User: The starting design is a nanobody against a STAS domain-containing protein from Streptomyces.

Target: MNSAPRRGLIGVEATDPAQQPPVLVVPDPLTFADVPLLCERLRGLYGAGADVVVCDLTALSRADLAAVEAVARLRLTARRAGRRVRMRGAGAGLVALLDLAGLGSDLA

Starting nanobody: EVQLVESGGGLVQPGRSLTLSCAASGFTVSSAEMGWYRQAPGKQRELVAAIYGDNTYYADSVKGRFTISRDNAKNSIYLQMNSLRPEDTALYYCAAILLSSLQFYWGQGTQVTVSS

This is the structural model for those sequences.
């Protein structure tokens, strides 16, 4: 239980060999061109064998309808692939917008 | 073809009110999450208000002064802007995400200038 976690010492975090889920970072600012590319990257991770991918939303500090679209499309992409996606780090404003459209239940 | 056409911008004095309109075509406004963005020169765009169904969202900077509304019969949304301040000066855009298709659309914007 009290084993020290392994971590990298360089500025780029290395994936732990114990196989954490892949992380897909959603950029800020988020452009409309980014959304299809994010979905393509997610499909690529599933094609490489991932069963679950974590989408990191921490860079999205602003309430933005483009981020609502991105979350909805990433979830649809996972569903169509028969795989799972988890959202991490959504700010309170984005959570409020997702709740507005009935899309916020899977963030908790 | 989906279109969003904003109107109602103009030059107003501080403390006055202005109503922006956004007429939608190519979809029904009740089927979309819609909102108003603004962008001032040299600043990042800001979502100031959004509406879906009976629920609304407001940015902290406009709460209590701005009201978003929807008129399904006119297929339009509105932004009532009260107690306008010079810092509300911006180009205001209507935006929609059509939840059935996950398509996102913008209007061309309408300018609001608050100045003496």
């Amino acid at each position: 239980m009290n084993s020290a976690p392994r971590r990298g010492l360089i500025g780029v975090e290395a994936t732990d060999p114990a196989q954490q889920p892949p992380v897909l970072v959603v950029p800020d600012p988020l452009t409309f061109a980014d959304v299809p590319l994010l979905c393509e990257r997610l499909r690529g991770l599933y094609g490489a064998g991932a069963d679950v991918v974590v989408c990191d939303l921490t860079a999205l500090s602003r309430a933005d309808l483009a981020a609502v679209e991105a979350v909805a499309r990433l979830r649809l992409t996972a569903r169509r692939a028969g795989r799972r996606v988890r959202m991490r780090g959504a700010g309170a404003g984005l959570v409020a917008l997702l709740d507005l459209a009935g899309l916020g239940s899977d963030l908790a | 073809e989906v279109q969003l056409v904003e109107s109602g911008g103009g030059l107003v004095q501080p403390g006055r009110s202005l109503t922006l309109s956004c007429a939608a075509s190519g979809f029904t406004v009740s089927s979309a999450e819609m909102g108003w963005y603004r962008q001032a020169p040299g600043k990042q765009r800001e979502l100031v208000a959004a509406i879906y169904g009976d629920n609304t969202y407001y940015a902290d900077s406009v709460k209590g002064r701005f009201t978003i509304s929807r008129d399904n019969a006119k297929n339009s949304i509105y932004l009532q802007m009260n107690s306008l301040r010079p810092e509300d000066t911006a180009l205001y855009y209507c935006a929609a995400i059509l939840l059935s298709s996950l398509q996102f659309y913008w209007g061309q914007g309408t300018q609001v200038t608050v100045s003496s």

How does it sit?

Advisor: Every structure and binding outcome here is a computer prediction, not a measurement. Numbering runs sequentially along each chain, without an antibody scheme.

The binder covers two largely helical stretches of the target. Its framework Tyr37 hydrogen-bonds to target Asp64 and the Leu65 backbone, while its Leu47 lies against target Ala63, Leu65 and Leu97. CDR1 and CDR2 gather around target Leu100, and CDR3 runs along the target helix from Leu65 to Leu76.

User: Binder Ile97, in CDR3, touches target Val68 and Glu69. Would I97L make it bind any differently?

Advisor: Yes, more strongly in the prediction, so this variant becomes the reference, the design that the next mutation is built on and compared with. Leucine meets the same two residues. Its branch point lies farther from the backbone, which may fit the helix better.

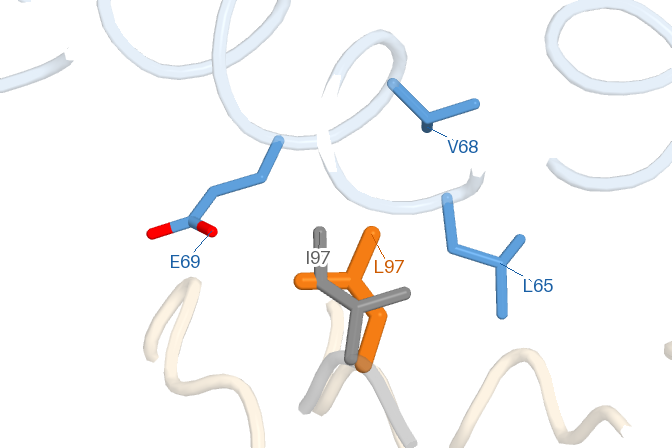
I97L beside target Leu65, Val68 and Glu69, with the old side chain gray, the new one orange and target residues blue. Each close-up shows one of several predicted models, with close polar atoms joined by dashes; only those that persist from model to model count as bonds in the text.

User: Binder Glu33 in CDR1 contacts target Leu65 and Leu100, and Tyr52 in CDR2 contacts target Leu100 and Ala101. Does E33S+Y52F leave affinity intact?

Advisor: No, predicted affinity drops sharply. The variant has no reliable placement on the target. Losing the long acidic side chain, the tyrosine hydroxyl or both could be responsible.

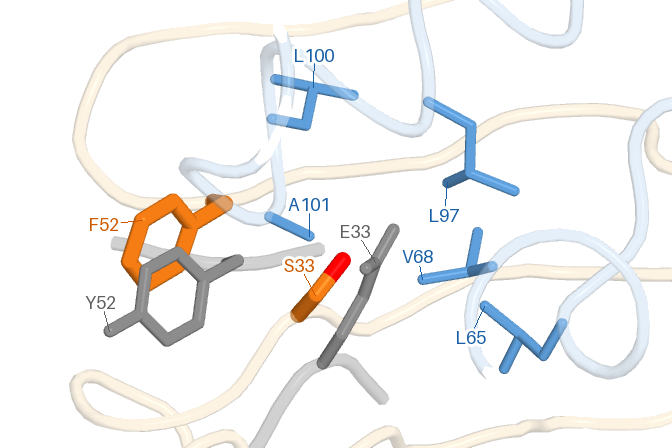
E33S+Y52F with target Leu65, Leu100 and Ala101.

User: Binder Ala50 in CDR2 grazes target Leu97 and Leu100, while Leu99 in CDR3 rests on target Ala101. Tell me whether A50W+L99Y improves affinity.

Advisor: No, modelled affinity falls steeply, and no convincing complex forms. Large aromatic rings may crowd this patch, though neither mutation can be blamed individually.

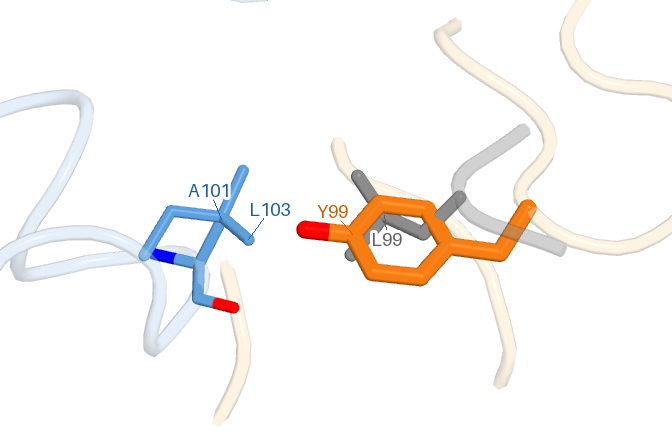
L99Y, overlaid on the reference pose, near target Ala101 and Leu103.

User: Y52I replaces only the binder ring lying on target Leu100 and Ala101. Does this variant bind more tightly than the reference?

Advisor: No, predicted binding is far weaker. Ile52 keeps both contacts and adds target Leu97, but binder Glu33 loses target Leu65 and Leu100, and binder Leu47 also loses Leu65. Tyrosine probably helps hold its neighbors in position against the target.

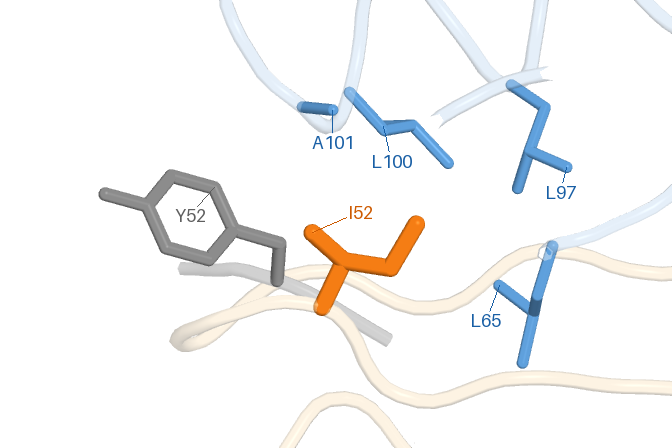
Y52I among target Leu65, Leu97, Leu100 and Ala101.

User: In CDR3, binder Leu97 touches target Val68 and Glu69, and binder Leu102 touches target Ala72 and Arg73, with a backbone hydrogen bond to the latter. Would L97I+L102I change binding?

Advisor: Yes, it is expected to weaken. Ile97 keeps the same partners, Ile102 adds target Glu69 and Leu76, and binder Gln44 reaches target Arg62, so extra contacts do not guarantee a gain. Undoing I97L may account for the loss, which leaves the effect of L102I unclear.

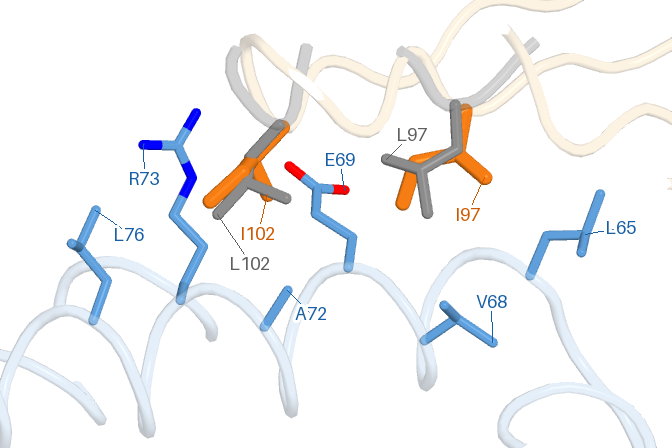
L97I+L102I along target Val68, Glu69, Ala72, Arg73 and Leu76.

User: Binder Gly35 in CDR1 only brushes target Leu65, and binder Leu102 sits on target Ala72 and Arg73. Does affinity survive G35L+L102D?

Advisor: No, computed affinity is much lower, with no dependable pose. Leucine may not fit where glycine was, or aspartate may be costly to bury even near an arginine. This round cannot separate the two.

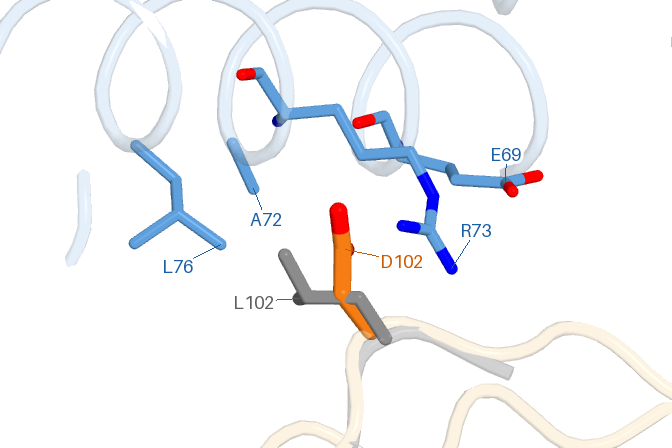
L102D, overlaid on the reference pose, by target Glu69, Ala72, Arg73 and Leu76.

User: Binder Tyr57 in CDR2 leans on target Ala63 and Leu97. Does Y57F improve affinity?

Advisor: No, predicted affinity is steady, and the reference keeps tyrosine. Phenylalanine holds both contacts and adds target Ala96, suggesting that the ring does the work and the hydroxyl matters little.

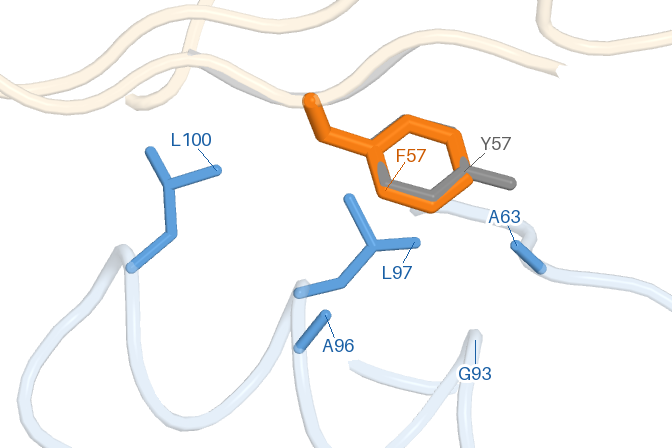
Y57F with target Ala63, Ala96 and Leu97.

User: L99P alters the binder leucine resting on target Ala101. Does that variant bind more tightly?

Advisor: No, modelled binding is much weaker, and the binder's position becomes uncertain. Proline has less reach and restricts the backbone, so it may both lose the contact and distort CDR3.

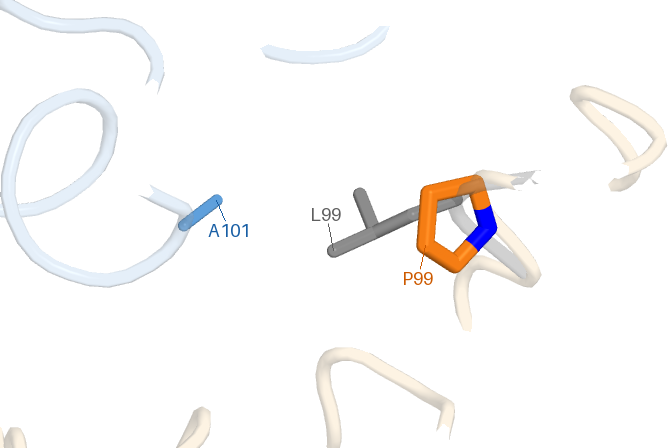
L99P, overlaid on the reference pose, near target Ala101.

User: Would L102T, at the binder's contact with target Ala72 and Arg73, make any difference to binding?

Advisor: Yes, binding is predicted to weaken. The binder adopts a different pose, with Thr102 against target Gly93. A small polar side chain seems unable to hold the original site as leucine does.

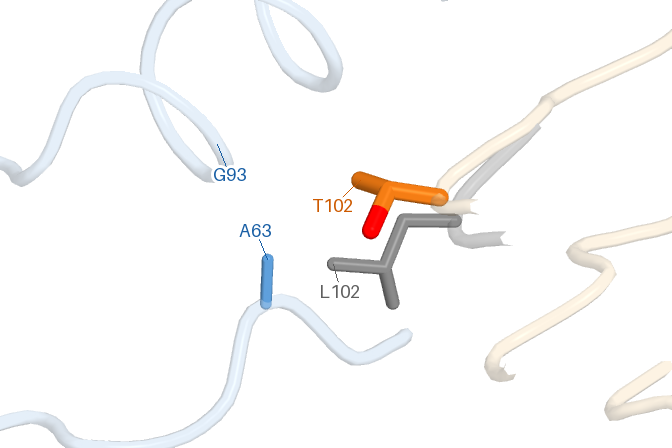
L102T near target Ala63 and Gly93, with the old binder overlaid on the variant's pose.

User: Binder Asn55 in CDR2 contacts target Leu100, and Gln103 in CDR3 skims target Arg73. Does N55F+Q103R preserve affinity?

Advisor: No, predicted affinity drops heavily, and no trustworthy pose emerges. Position 55 may prefer a polar residue, or the new arginine may repel target Arg73, but neither effect is isolated.

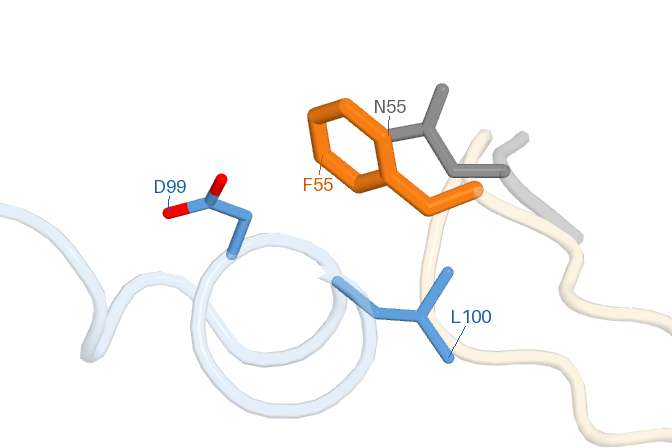
N55F, overlaid on the reference pose, beside target Asp99 and Leu100.

User: Binder Asn55 lies against target Leu100, which neighboring binder Thr56 hardly reaches. Tell me whether N55K+T56N raises affinity.

Advisor: Yes, computed affinity improves, and both mutations join the reference. Lys55 still contacts Leu100, and Asn56 remains marginal. Lysine might benefit from the negative charge of nearby target Asp99, but the contacts show no salt bridge, and either mutation could supply the gain.

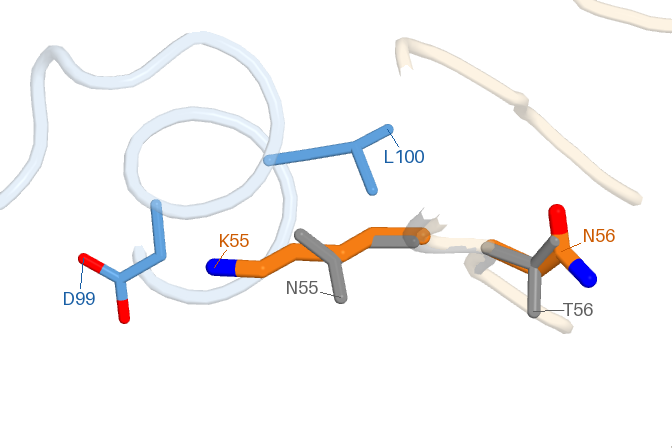
N55K+T56N beside target Asp99 and Leu100.

User: With binder Lys55 now on target Leu100, does the K55M variant bind more tightly than the reference?

Advisor: No, predicted binding is far weaker, with no settled placement. Methionine is nearly as long as lysine but uncharged, which suggests that the polar tip matters.

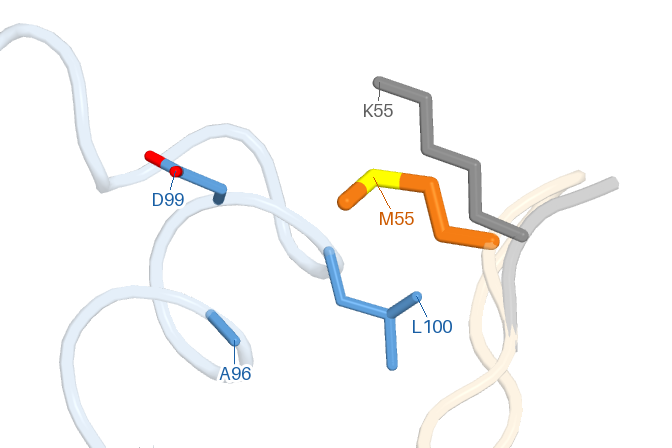
K55M, overlaid on the reference pose, near target Ala96, Asp99 and Leu100.

User: Would K55V, at that same contact with target Leu100, alter binding?

Advisor: Yes, it is expected to weaken greatly, again without a reliable pose. Asparagine and lysine both support a complex, whereas the phenylalanine, methionine and valine variants do not, so this position probably needs polarity despite touching a leucine.

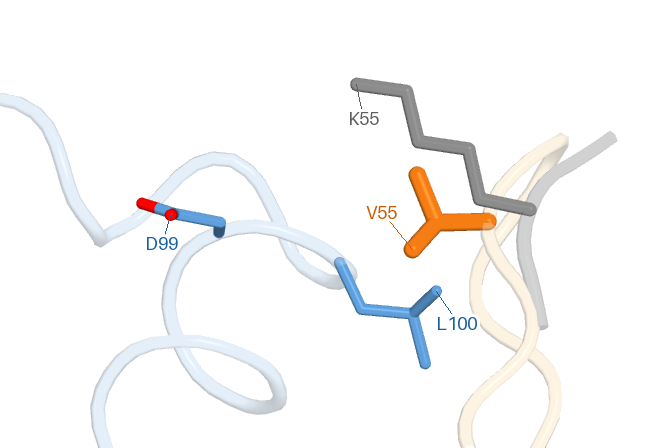
K55V, overlaid on the reference pose, near target Asp99 and Leu100.

User: Binder Leu98 in CDR3 has no lasting contact with the target. Does L98V leave affinity unchanged?

Advisor: No, predicted affinity actually increases, and Val98 enters the reference. It makes no consistent contact either, so the contacts do not explain the gain. Valine favors extended backbones and might steady the loop between binder Leu97 and Leu99.

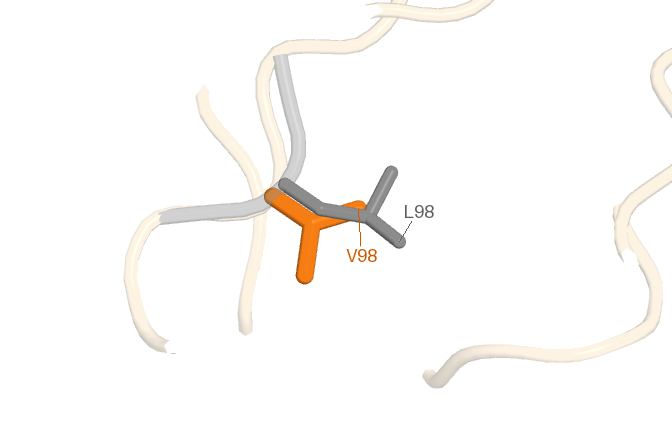
L98V, with no target residue close enough to draw.

User: Binder Glu33 now rests against target Leu65. Does E33D improve affinity?

Advisor: No, modelled affinity falls sharply, and the binder cannot be placed with confidence. Aspartate keeps the charge but is one carbon shorter. Reach probably matters here, which also fits the variant carrying serine.

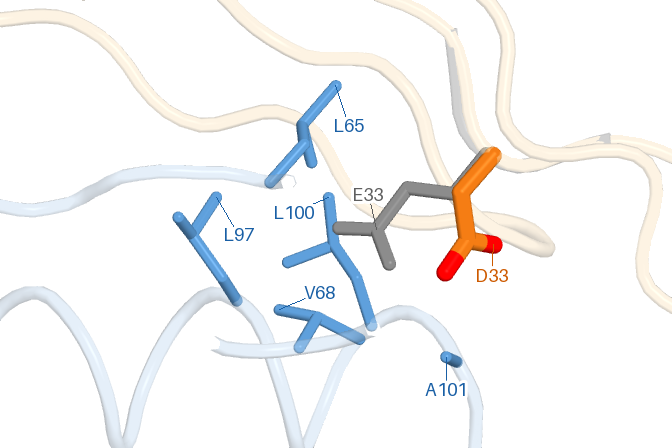
E33D, overlaid on the reference pose, with target Leu65, Val68 and Leu100.

User: Binder Ile51 in CDR2 just grazes target Leu100, as Ser101 in CDR3 now does target Arg73. Does I51M+S101Q bind more tightly?

Advisor: No, predicted binding is weaker. Both replacements stay at the fringe of the same residues, so the contacts reveal neither the cause nor the mutation responsible.

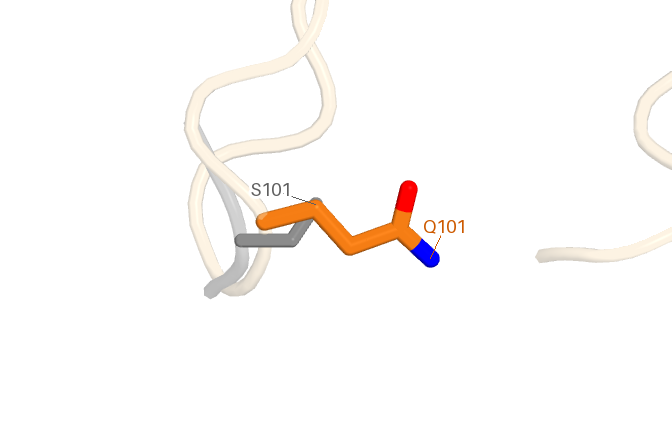
S101Q, with no target residue near enough to show.

User: Would L99V, shortening the binder side chain that meets target Ala101, affect binding?

Advisor: Yes, computed binding weakens. Val99 no longer keeps hold of the target, so leucine's extra length is probably what reaches Ala101.

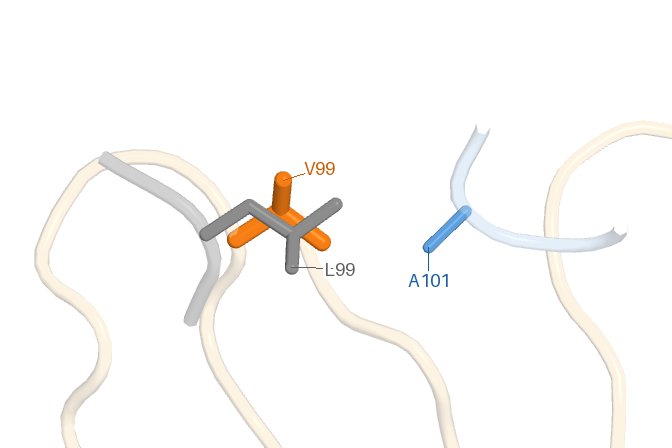
L99V near target Ala101.

User: I51V changes only binder Ile51, with its glancing contact on target Leu100. Does affinity stay intact?

Advisor: No, predicted affinity drops steeply, and there is no credible pose. So faint a contact hardly explains this. Position 51 usually faces the nanobody's core, so isoleucine may brace CDR2 from within.

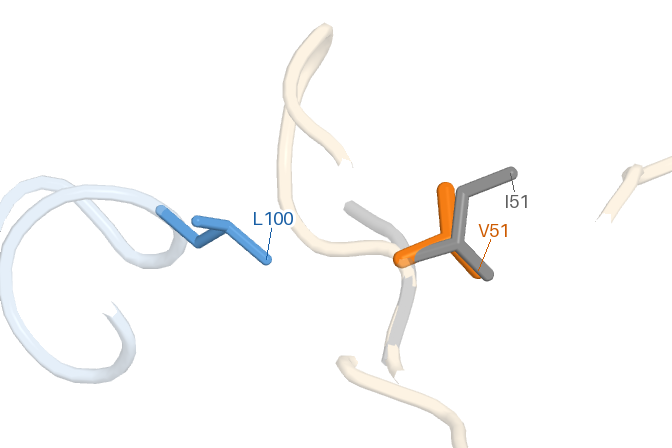
I51V, overlaid on the reference pose, near target Leu100.

User: Which design ranks highest overall?

Advisor: The variant carrying I97L+N55K+T56N+L98V, which has a confidently modelled interface and is predicted to bind far better than the start.

Its sequence: EVQLVESGGGLVQPGRSLTLSCAASGFTVSSAEMGWYRQAPGKQRELVAAIYGDKNYYADSVKGRFTISRDNAKNSIYLQMNSLRPEDTALYYCAALVLSSLQFYWGQGTQVTVSS

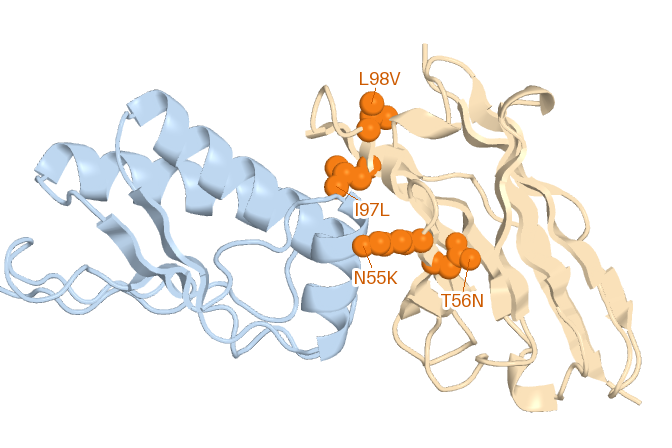
The whole final complex, with the target pale blue, the binder pale orange and side chains that differ from the start as orange spheres.

User: What does this target want from a binder?

Advisor: The predictions favor closely fitted nonpolar side chains on its helices. In CDR3, that means binder Leu97 on target Val68 and Glu69, binder Leu99 on target Ala101, and binder Leu102 on target Ala72 and Arg73, with valine at the noncontacting position 98.

Around target Leu65 and Leu100, they favor a binder with full-length glutamate at 33, tyrosine at 52, either tyrosine or phenylalanine at 57, and a polar residue at 55, best as lysine paired with Asn56. Binder Ile51 is worth keeping despite its slight contact. Framework Tyr37, Gln44 and Leu47, with CDR3 Phe104, cover target Arg62 to Leu65, though no round varies them.

The predictions argue against shortening binder positions 33, 51 or 99, or placing isoleucine at 52, a nonpolar residue at 55, proline at 99 or a small polar residue at 102. Added bulk at 35 or 50 is also suspect, but that evidence comes only from paired mutations.